Researcher: The binder covers a mostly helical face of IcmH/DotU, a type IVB secretion system protein from Burkholderia multivorans. The chain shown may be only one domain.
Target sequence: MAPPEAFEQRLIQVKAASNPLLEASRVLLRAQADMPEKFASKNAVASLRALLEQEVRTFEKLCEQANIRRDHMIGALYCLCTALDETATQTAWGKAGSAGIAWIKGGLATTFHGDLAGGDKVYLLIGRLLEDPHEHRDLLEVIYRTLSLGFEGRYRGGADGT
The starting binder, an 81-residue minibinder, is the first template.
Starting sequence: MSKEEIRRDFFDHGDKFLEVVDEFSKKRGLSEEDRMLTQFKARRLLIEGLMSMASPEGKKYLEEMLRKVDREEEEFLRRNR

In silico complex, binder last:
Amino acid sequence: MAPPEAFEQRLIQVKAASNPLLEASRVLLRAQADMPEKFASKNAVASLRALLEQEVRTFEKLCEQANIRRDHMIGALYCLCTALDETATQTAWGKAGSAGIAWIKGGLATTFHGDLAGGDKVYLLIGRLLEDPHEHRDLLEVIYRTLSLGFEGRYRGGADGT
Amino acid sequence: MSKEEIRRDFFDHGDKFLEVVDEFSKKRGLSEEDRMLTQFKARRLLIEGLMSMASPEGKKYLEEMLRKVDREEEEFLRRNR
């Protein structure tokens, strides 16, 4: 459980950021970028899952207390959870045995949105955002960051890796 | 969505999204290589986002589009190594 000082400090940073929604997303984006390729045990996967679920709850509280638009918070959370689920399925542990199957069946997107049709929601969301990209710039940037962080974090082998 | 509806949607919305993604990449200062890799990921996101709404023929078309993106990325990485 995060200490009260940690939350309050994050809230200050969120309110001060040029893109508050992106700042609130920072820990989830980092988790996506730095997701371990392997775990020593299934207990480590469960611990990661619990930490991510707690961080989703923290993200929701940060957005609420920073007065971020509810539609932007919901869209960002959906995109972040979907990206985390996909990243998890691409790891060695995510492809293997019972741990990978359990994560896929109970993914973060399903847990926090209750809807397995994530692909069409992302598609419909993007279409709506593009009707007024200036109004939705903060959310478009979060979506962009879920696409680009993998190159900087998971692409640690540099240009000579794959 | 039919194959024709998918094509129209990429013309109307997909290309705009790819432009926005590239503008963010340029502002962030990504290399041309990382900009292109981000573009491949953005194309996959759009294609995968349409899968659940597609008819069986539309799904086959989207799967072909995904394979094309994968081949283009593989060729890009080979050329730039």
């Amino acid at each position: 459980m995060a200490p009260p000082e940690a939350f309050e400090q994050r809230l200050i940073q969120v309110k001060a950021a040029s893109n508050p929604l992106l700042e609130a997303s920072r820990v989830l984006l980092r988790a996506q970028a730095d997701m371990p390729e392997k775990f020593a045990s299934k207990n480590a996967v469960a611990s990661l899952r619990a930490l991510l679920e707690q961080e989703v709850r923290t993200f929701e509280k940060l957005c609420e207390q920073a007065n971020i638009r509810r539609d932007h918070m919901i869209g960002a959370l959906y995109c972040l959870c979907t990206a985390l689920d996909e990243t998890a399925t691409q790891t060695a542990w995510g492809k293997a045995g019972s741990a990978g199957i359990a994560w896929i069946k109970g993914g973060l997107a399903t847990t926090f949105h209750g809807d397995l049709a994530g692909g069409d929601k992302v598609y419909l969301l993007i279409g709506r955002l593009l009707e007024d990209p200036h109004e939705h710039r903060d959310l478009l940037e979060v979506i962009y960051r879920t696409l680009s962080l993998g190159f900087e974090g998971r692409y640690r082998g540099g240009a000579d890796g794959t | 969505m039919s194959k024709e509806e998918i094509r129209r949607d990429f013309f109307d919305h997909g290309d705009k999204f790819l432009e926005v993604v590239d503008e963010f990449s340029k502002k962030r200062g990504l290399s041309e290589e990382d900009r292109m890799l981000t573009q491949f990921k953005a194309r996959r996101l759009l294609i995968e986002g349409l899968m659940s709404m597609a008819s069986p023929e539309g799904k086959k078309y989207l799967e072909e589009m995904l394979r094309k993106v994968d081949r283009e990325e593989e060729e890009f990485l080979r050329r730039n190594r």
What does that face offer?

Modeller: A greasy strip runs through target Ile126, Leu130, Leu140, Ile143, Leu147 and Phe151, with Tyr123 and Tyr144 beside it and charged Arg137, Glu141, Arg145 and Glu152 along one side. Binder helices 1 and 2 lie across it. The structures and the verdicts on each change alike come from a structure prediction model's reading of the interface, not from the lab, so real binding remains unknown.

Researcher: Take Phe24 to Trp, Arg28 to Leu, Lys41 to Leu and Arg81 to Lys together. Would they tighten or loosen the grip on the target?

Modeller: Loosen it, by prediction. In the template, Phe24 on helix 1 packs against target Arg137, Leu140, Glu141 and Tyr144. Arg28, a turn along, hydrogen-bonds to Tyr144 and Ser148 and pairs its charge with Glu152, despite sitting near Arg145. Lys41 on helix 2 rests on Phe151, while Arg81 has no steady contact. The model is unsure where the new side chains go. Uncharged leucine cannot replace the salt bridge at 28, a possible cause, but four changes came together.

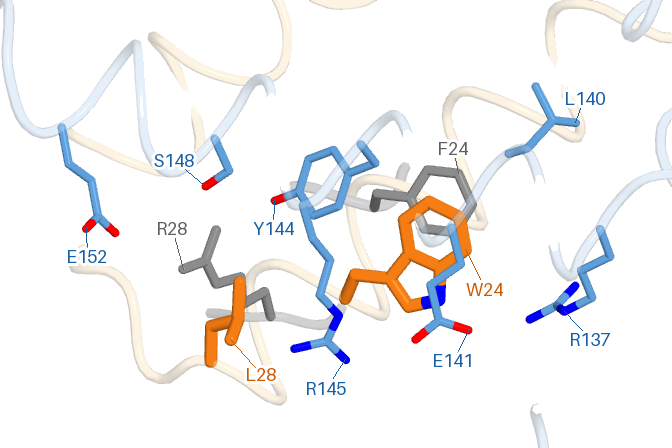
Phe24 to Trp and Arg28 to Leu (old gray, new orange) near target Arg137, Leu140, Glu141, Tyr144, Arg145, Ser148 and Glu152 (blue). Here and below, any dashes link polar atoms that lie close in one sampled model; the text counts only contacts that most of the models share.

Researcher: Same template, one change: Ser25 to Ala. Harmful or helpful?

Modeller: Harmful, apparently, in the predictions. Ser25 on helix 1 hydrogen-bonds to target Tyr144 and packs on it. Alanine has no polar group to keep that bond, which probably matters, though its own placement is uncertain.

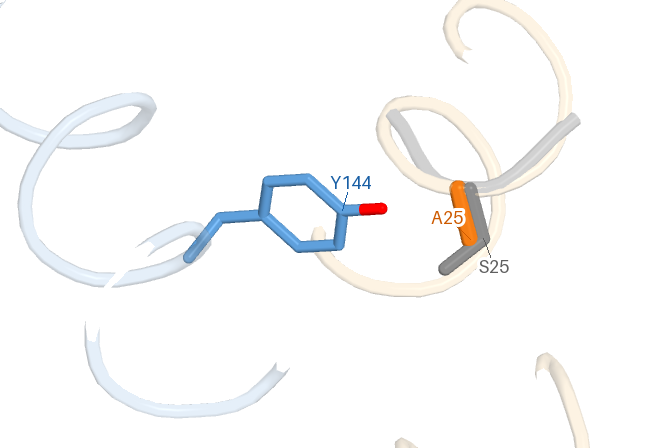
Ser25 to Ala, laid onto the earlier design's pose, beside target Tyr144.

Researcher: How does the mutant with Lys16 to Arg, Ser25 to Thr, Leu46 to Tyr and Arg81 to Phe fare against the template?

Modeller: It is predicted to fare worse. Lys16 on helix 1 packs on target Leu130, and Ser25 has its hydrogen bond to Tyr144. Leu46 on helix 2 and Arg81 in the end loop have no steady target contact to lose. None of the replacements settles into a trustworthy position. Threonine's extra bulk may crowd Tyr144, but this mutant cannot separate that from the other three changes.

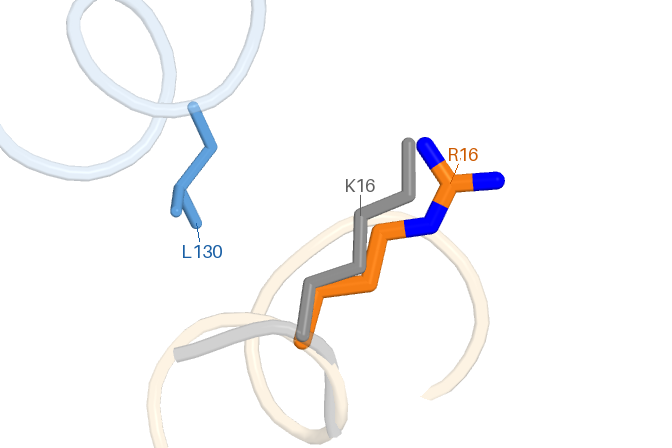
Lys16 to Arg, laid onto the earlier design's pose, beside target Leu130.

Researcher: Asp9 to Met with Arg28 to Val: an improvement or a regression over the template?

Modeller: A regression, as modelled. Asp9, early in helix 1, hydrogen-bonds to target Tyr123 and packs on it; Arg28 has its bonds to Tyr144 and Ser148 and its salt bridge to Glu152. The new contacts can't be read reliably. Valine carries no charge to answer Glu152, which may contribute, though the share due to each change is unknown.

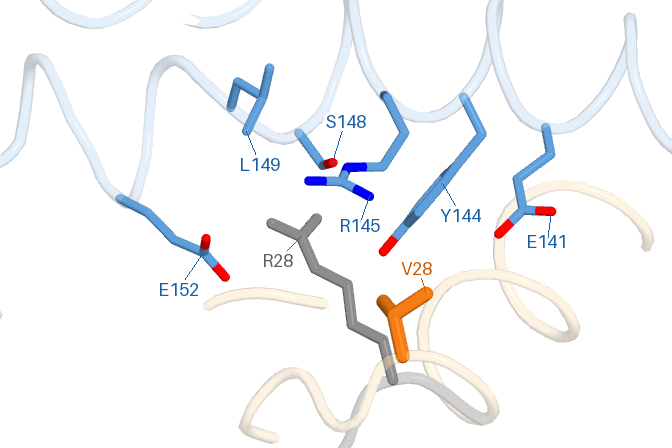
Arg28 to Val, laid onto the earlier design's pose, near target Glu141, Tyr144, Arg145, Ser148, Leu149 and Glu152.

Researcher: Phe24 to Tyr and Met53 to Gln, then. Tighter or looser?

Modeller: Looser, the model expects. Phe24 packs among target Arg137, Leu140, Glu141 and Tyr144, and Met53, far along helix 2, packs on Asp120 and Tyr123. Both replacements are more polar, which may suit these packing spots less well. Neither is placed with any certainty, and the pair was not split.

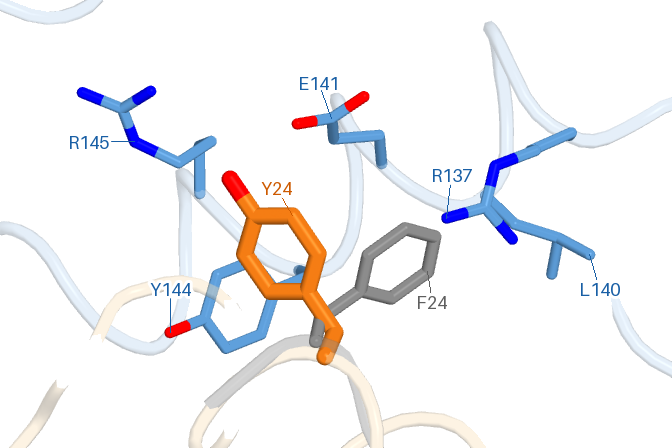
Phe24 to Tyr, laid onto the earlier design's pose, near target Arg137, Leu140, Glu141, Tyr144 and Arg145.

Researcher: Is Gly49 to Val, alone, harmful or helpful?

Modeller: Harmful, apparently, by prediction. Gly49 on helix 2 only grazes target Gly119, Asp120 and Tyr123. Glycine has no side chain, so valine's added bulk may be too much for this close spot. Its modelled position is too doubtful to confirm a clash.

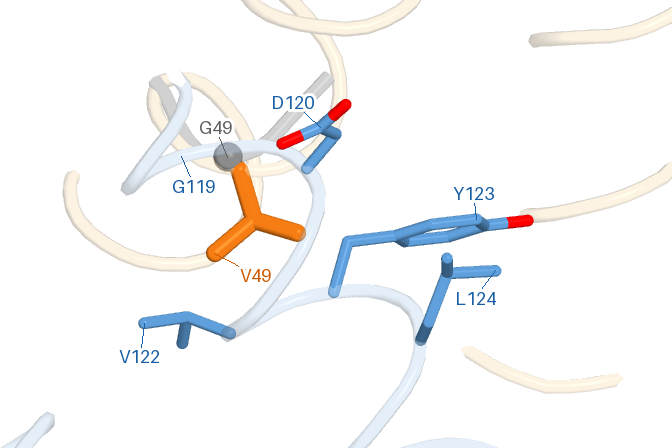
Gly49 to Val, laid onto the earlier design's pose, near target Gly119, Asp120, Val122, Tyr123 and Leu124.

Researcher: Next, Phe17 to Leu, Val21 to Thr, Leu30 to Asn and Lys41 to His. How does that mutant compare with the template?

Modeller: It compares poorly, in the model's view: worse. Phe17 on helix 1 packs on target Ile126, Ile143 and Leu147, Val21 packs on Tyr144, and Lys41 lies on Phe151. Leu30, in the loop between the helices, only brushes Tyr144. Less greasy surface at 17, 21 and 30 may weaken the packing, but the new contacts are unclear and no single change can be blamed.

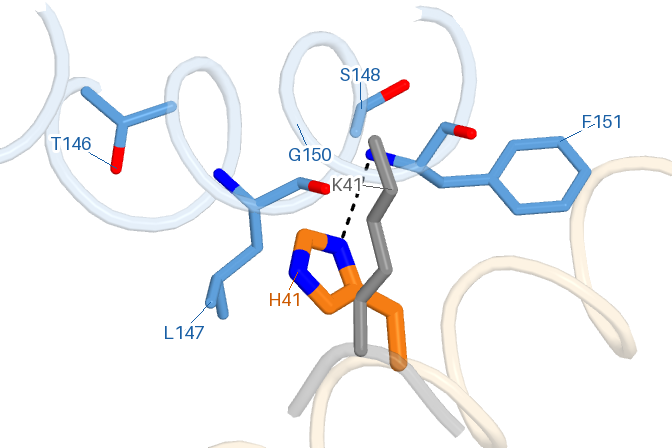
Lys41 to His near target Thr146, Leu147, Ser148, Gly150 and Phe151.

Researcher: And Asp34 to Arg with Leu45 to Gln: improvement or regression?

Modeller: A regression, according to the predictions. Asp34, at the start of helix 2, just touches target Phe151, while Leu45 packs on Leu147. Glutamine is a polar partner for a greasy leucine, a plausible weakness. The model gives no dependable position for either newcomer, so the blame stays shared.

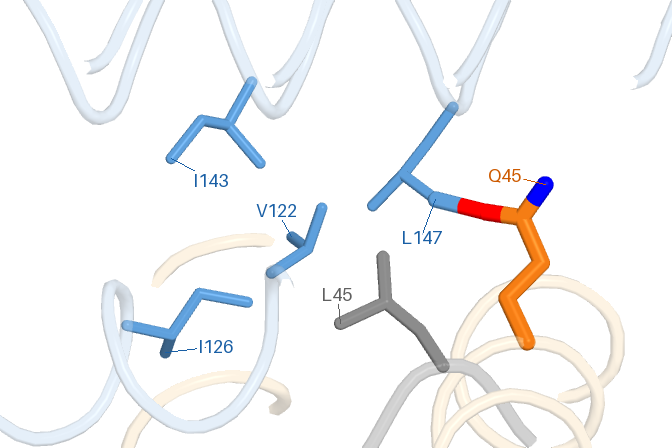
Leu45 to Gln near target Val122, Ile126, Ile143 and Leu147.

Researcher: Lys41 to Asn alone: would it tighten or loosen the grip?

Modeller: Tighten it, and by a large margin, in the predictions. Lys41 packs on target Phe151. Asn41 instead uses its side chain to hydrogen-bond to the backbone of Leu147, and packs on that residue too. Nearby Thr38 also gains packing on Leu147. A short, neutral, polar side chain seems to suit this spot. This mutant becomes the template.

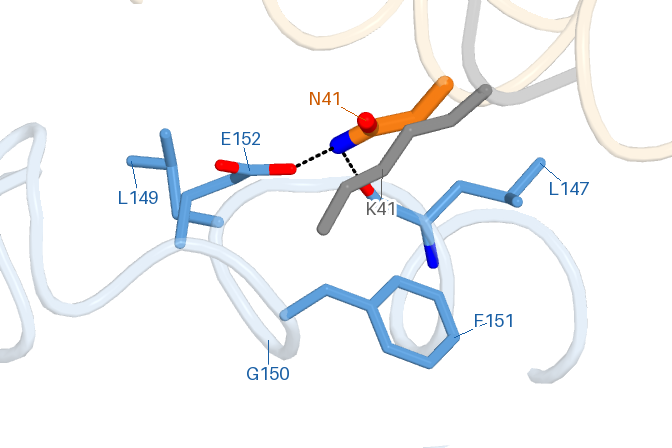
Lys41 to Asn near target Leu147, Leu149, Gly150, Phe151 and Glu152.

Researcher: On the new template, is Ser25 to Thr by itself harmful or helpful?

Modeller: Harmful, apparently, and the predicted drop is large. Ser25 still bonds to and packs on target Tyr144. Threonine keeps a hydroxyl, so lost polarity is not the obvious answer; its extra bulk may be. The uncertain placement leaves that open.

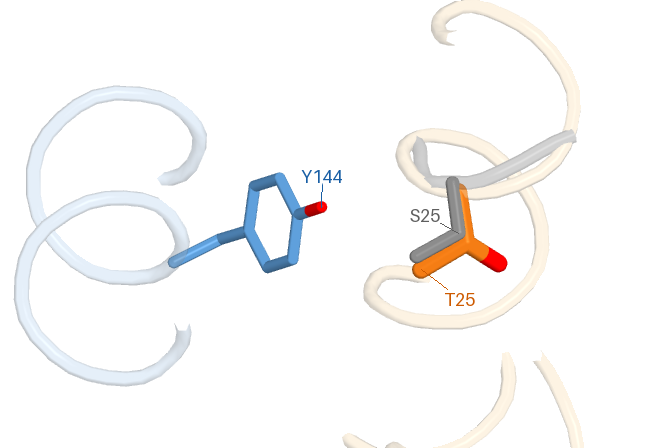
Ser25 to Thr beside target Tyr144.

Researcher: How does the Val21 to Arg, Met53 to Trp mutant fare?

Modeller: Far worse than the template, by prediction. Val21 packs on target Tyr144, and Met53 now packs on Tyr123 and Leu124. Arginine puts a charge where a small greasy side chain sat, which may be costly. Tryptophan is also much bulkier than methionine, and with neither position resolved, the two effects can't be told apart.

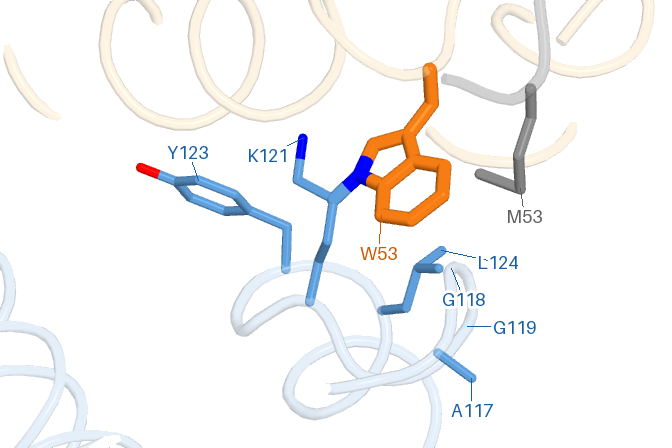
Met53 to Trp near target Ala117, Gly118, Gly119, Lys121, Tyr123 and Leu124.

Researcher: Val21 to Ile with Glu48 to Asn: improvement or regression?

Modeller: An improvement, the model predicts. Ile21 keeps the packing on target Tyr144 and adds Leu147. Glu48 on helix 2 sat near Glu86, a like charge; Asn48 makes no steady contact. Leu45 also gains Ile126, while Ser25 and Arg28 lose their hydrogen bonds to Tyr144. More greasy contact and less repulsion may outweigh those losses, though the two changes are not separated. This mutant is the template from here.

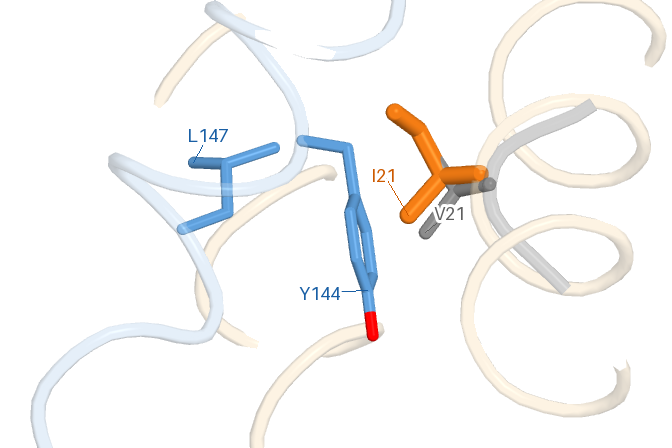
Val21 to Ile near target Tyr144 and Leu147.

Researcher: Now Lys16 to Glu, Leu30 to Ile, Asn41 to Asp and Leu50 to Val. Tighter or looser?

Modeller: Much looser, in the predictions. The side chains of Lys16 and Asn41 hydrogen-bond to the backbones of target Leu130 and Leu147, respectively, and each packs there. Leu50 on helix 2 packs on Tyr123; Leu30 only skims Tyr144, Ser148 and Glu152. The replacements have no reliable pose. New negative charge at 16 and 41 may disturb both anchors, but the four changes remain entangled.

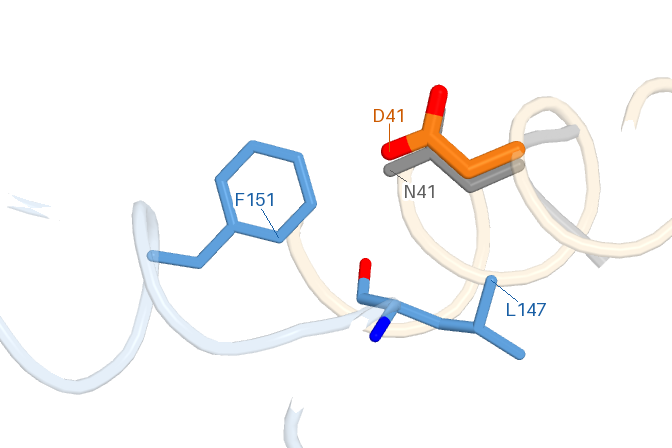
Asn41 to Asp, laid onto the earlier design's pose, near target Leu147 and Phe151.

Researcher: Asp9 to Ser, Ile21 to Glu, Phe24 to Leu and Leu46 to Ala: harmful or helpful?

Modeller: Harmful, apparently, with a large predicted loss. Asp9 bonds to target Tyr123, Ile21 packs on Tyr144 and Leu147, Phe24 covers Arg137, Leu140, Glu141 and Tyr144, and Leu46 now packs on Tyr123 and Ile126. A charged glutamate is a poor match for the greasy contacts at 21, a likely contributor. How the new side chains sit is unclear, and so is each one's share.

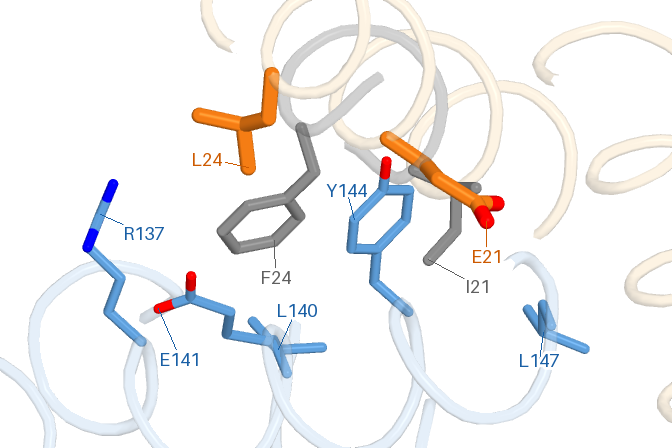
Phe24 to Leu and Ile21 to Glu, laid onto the earlier design's pose, near target Arg137, Leu140, Glu141, Tyr144 and Leu147.

Researcher: How does the mutant with Lys26 to Glu, Asp34 to His, Leu45 to Phe and Leu50 to His fare?

Modeller: Better than the template, as predicted. Leu45 packs on target Val122, Ile126 and Leu147; Phe45 trades Val122 for Cys79 and Ile143. His34 still packs on Phe151 and His50 on Tyr123, while residue 26 touches nothing steadily either way. Met1 gains Tyr123, and His13 gains Gly127 and Leu130. Against that, Asp9 loses Tyr123 and Phe17 loses Ile143. Phenylalanine's larger greasy surface may help, but the credit belongs to the set. This mutant becomes the template.

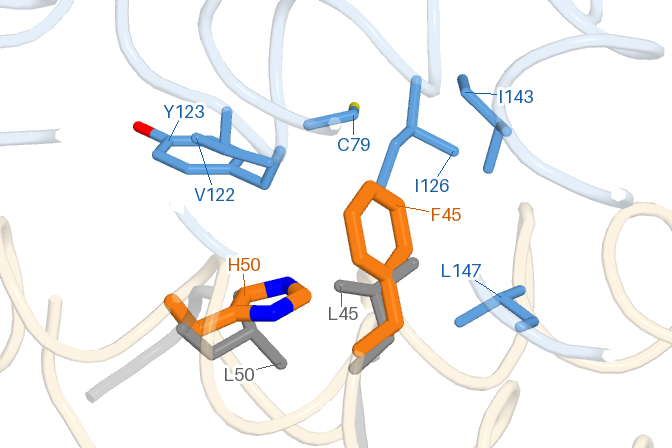
Leu45 to Phe and Leu50 to His near target Cys79, Val122, Tyr123, Ile126, Ile143 and Leu147.

Researcher: Val20 to Ile, Phe24 to Ile, Lys27 to Gly and Arg28 to Tyr: improvement or regression?

Modeller: A regression, and a large one, by prediction. Ile20 keeps target Leu140 and adds Pro133, Ile24 keeps all four of Phe24's neighbors, and Gly27 removes a like charge near Arg137. Tyr28 still packs on Tyr144 and Arg145, but Arg28's hydrogen bonds to Tyr144 and Ser148 and its salt bridge to Glu152 are gone. That loss is the likeliest reason, though not an isolated one.

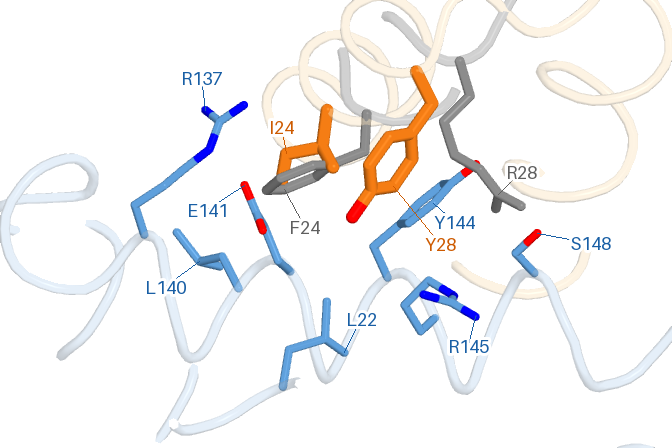
Phe24 to Ile and Arg28 to Tyr near target Leu22, Arg137, Leu140, Glu141, Tyr144, Arg145 and Ser148.

Researcher: Which design stands as the best overall?

Modeller: The one carrying Val21 to Ile, Lys26 to Glu, Asp34 to His, Lys41 to Asn, Leu45 to Phe, Glu48 to Asn and Leu50 to His. It is predicted to bind far better than the start.
Best design: MSKEEIRRDFFDHGDKFLEVIDEFSEKRGLSEEHRMLTQFNARRFLINGHMSMASPEGKKYLEEMLRKVDREEEEFLRRNR

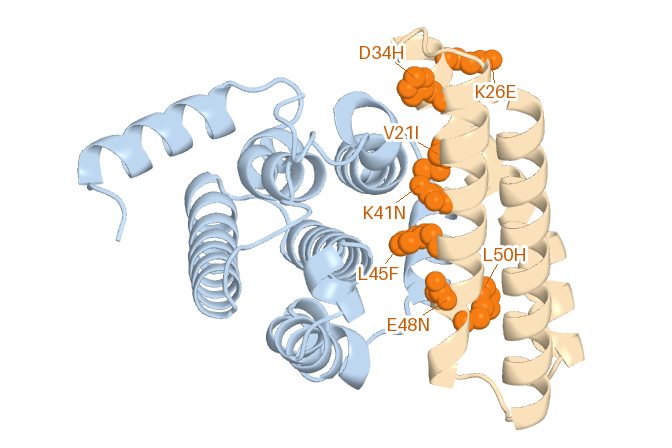
The whole complex, target pale blue and binder pale orange, with the side chains that differ from the start as orange spheres.

Researcher: So what does this target want from a binder?

Modeller: The predictions favor a greasy core with a few exact polar contacts. Position 41 gives the clearest lesson: asparagine, tested alone, reaches the backbone of target Leu147, while mutants with leucine, histidine or aspartate there all did worse, though alongside other changes. Position 25 wants serine, since alanine and threonine each failed alone. Glycine should stay at 49.

Other lessons are less certain because changes came together. Position 21 favors a greasy side chain, with isoleucine in a better mutant and threonine, arginine and glutamate in worse ones. Position 45 favors phenylalanine or leucine over glutamine, against target Ile126, Ile143 and Leu147. Phe24 and Arg28 are best kept: every mutant that replaced either did worse, and arginine alone of those tried at 28 can pair with Glu152. Histidine is tolerated at 34 and 50, facing Phe151 and Tyr123. What to avoid is charge against the greasy strip, added bulk at 25 or 49, and the loss of the arginine at 28.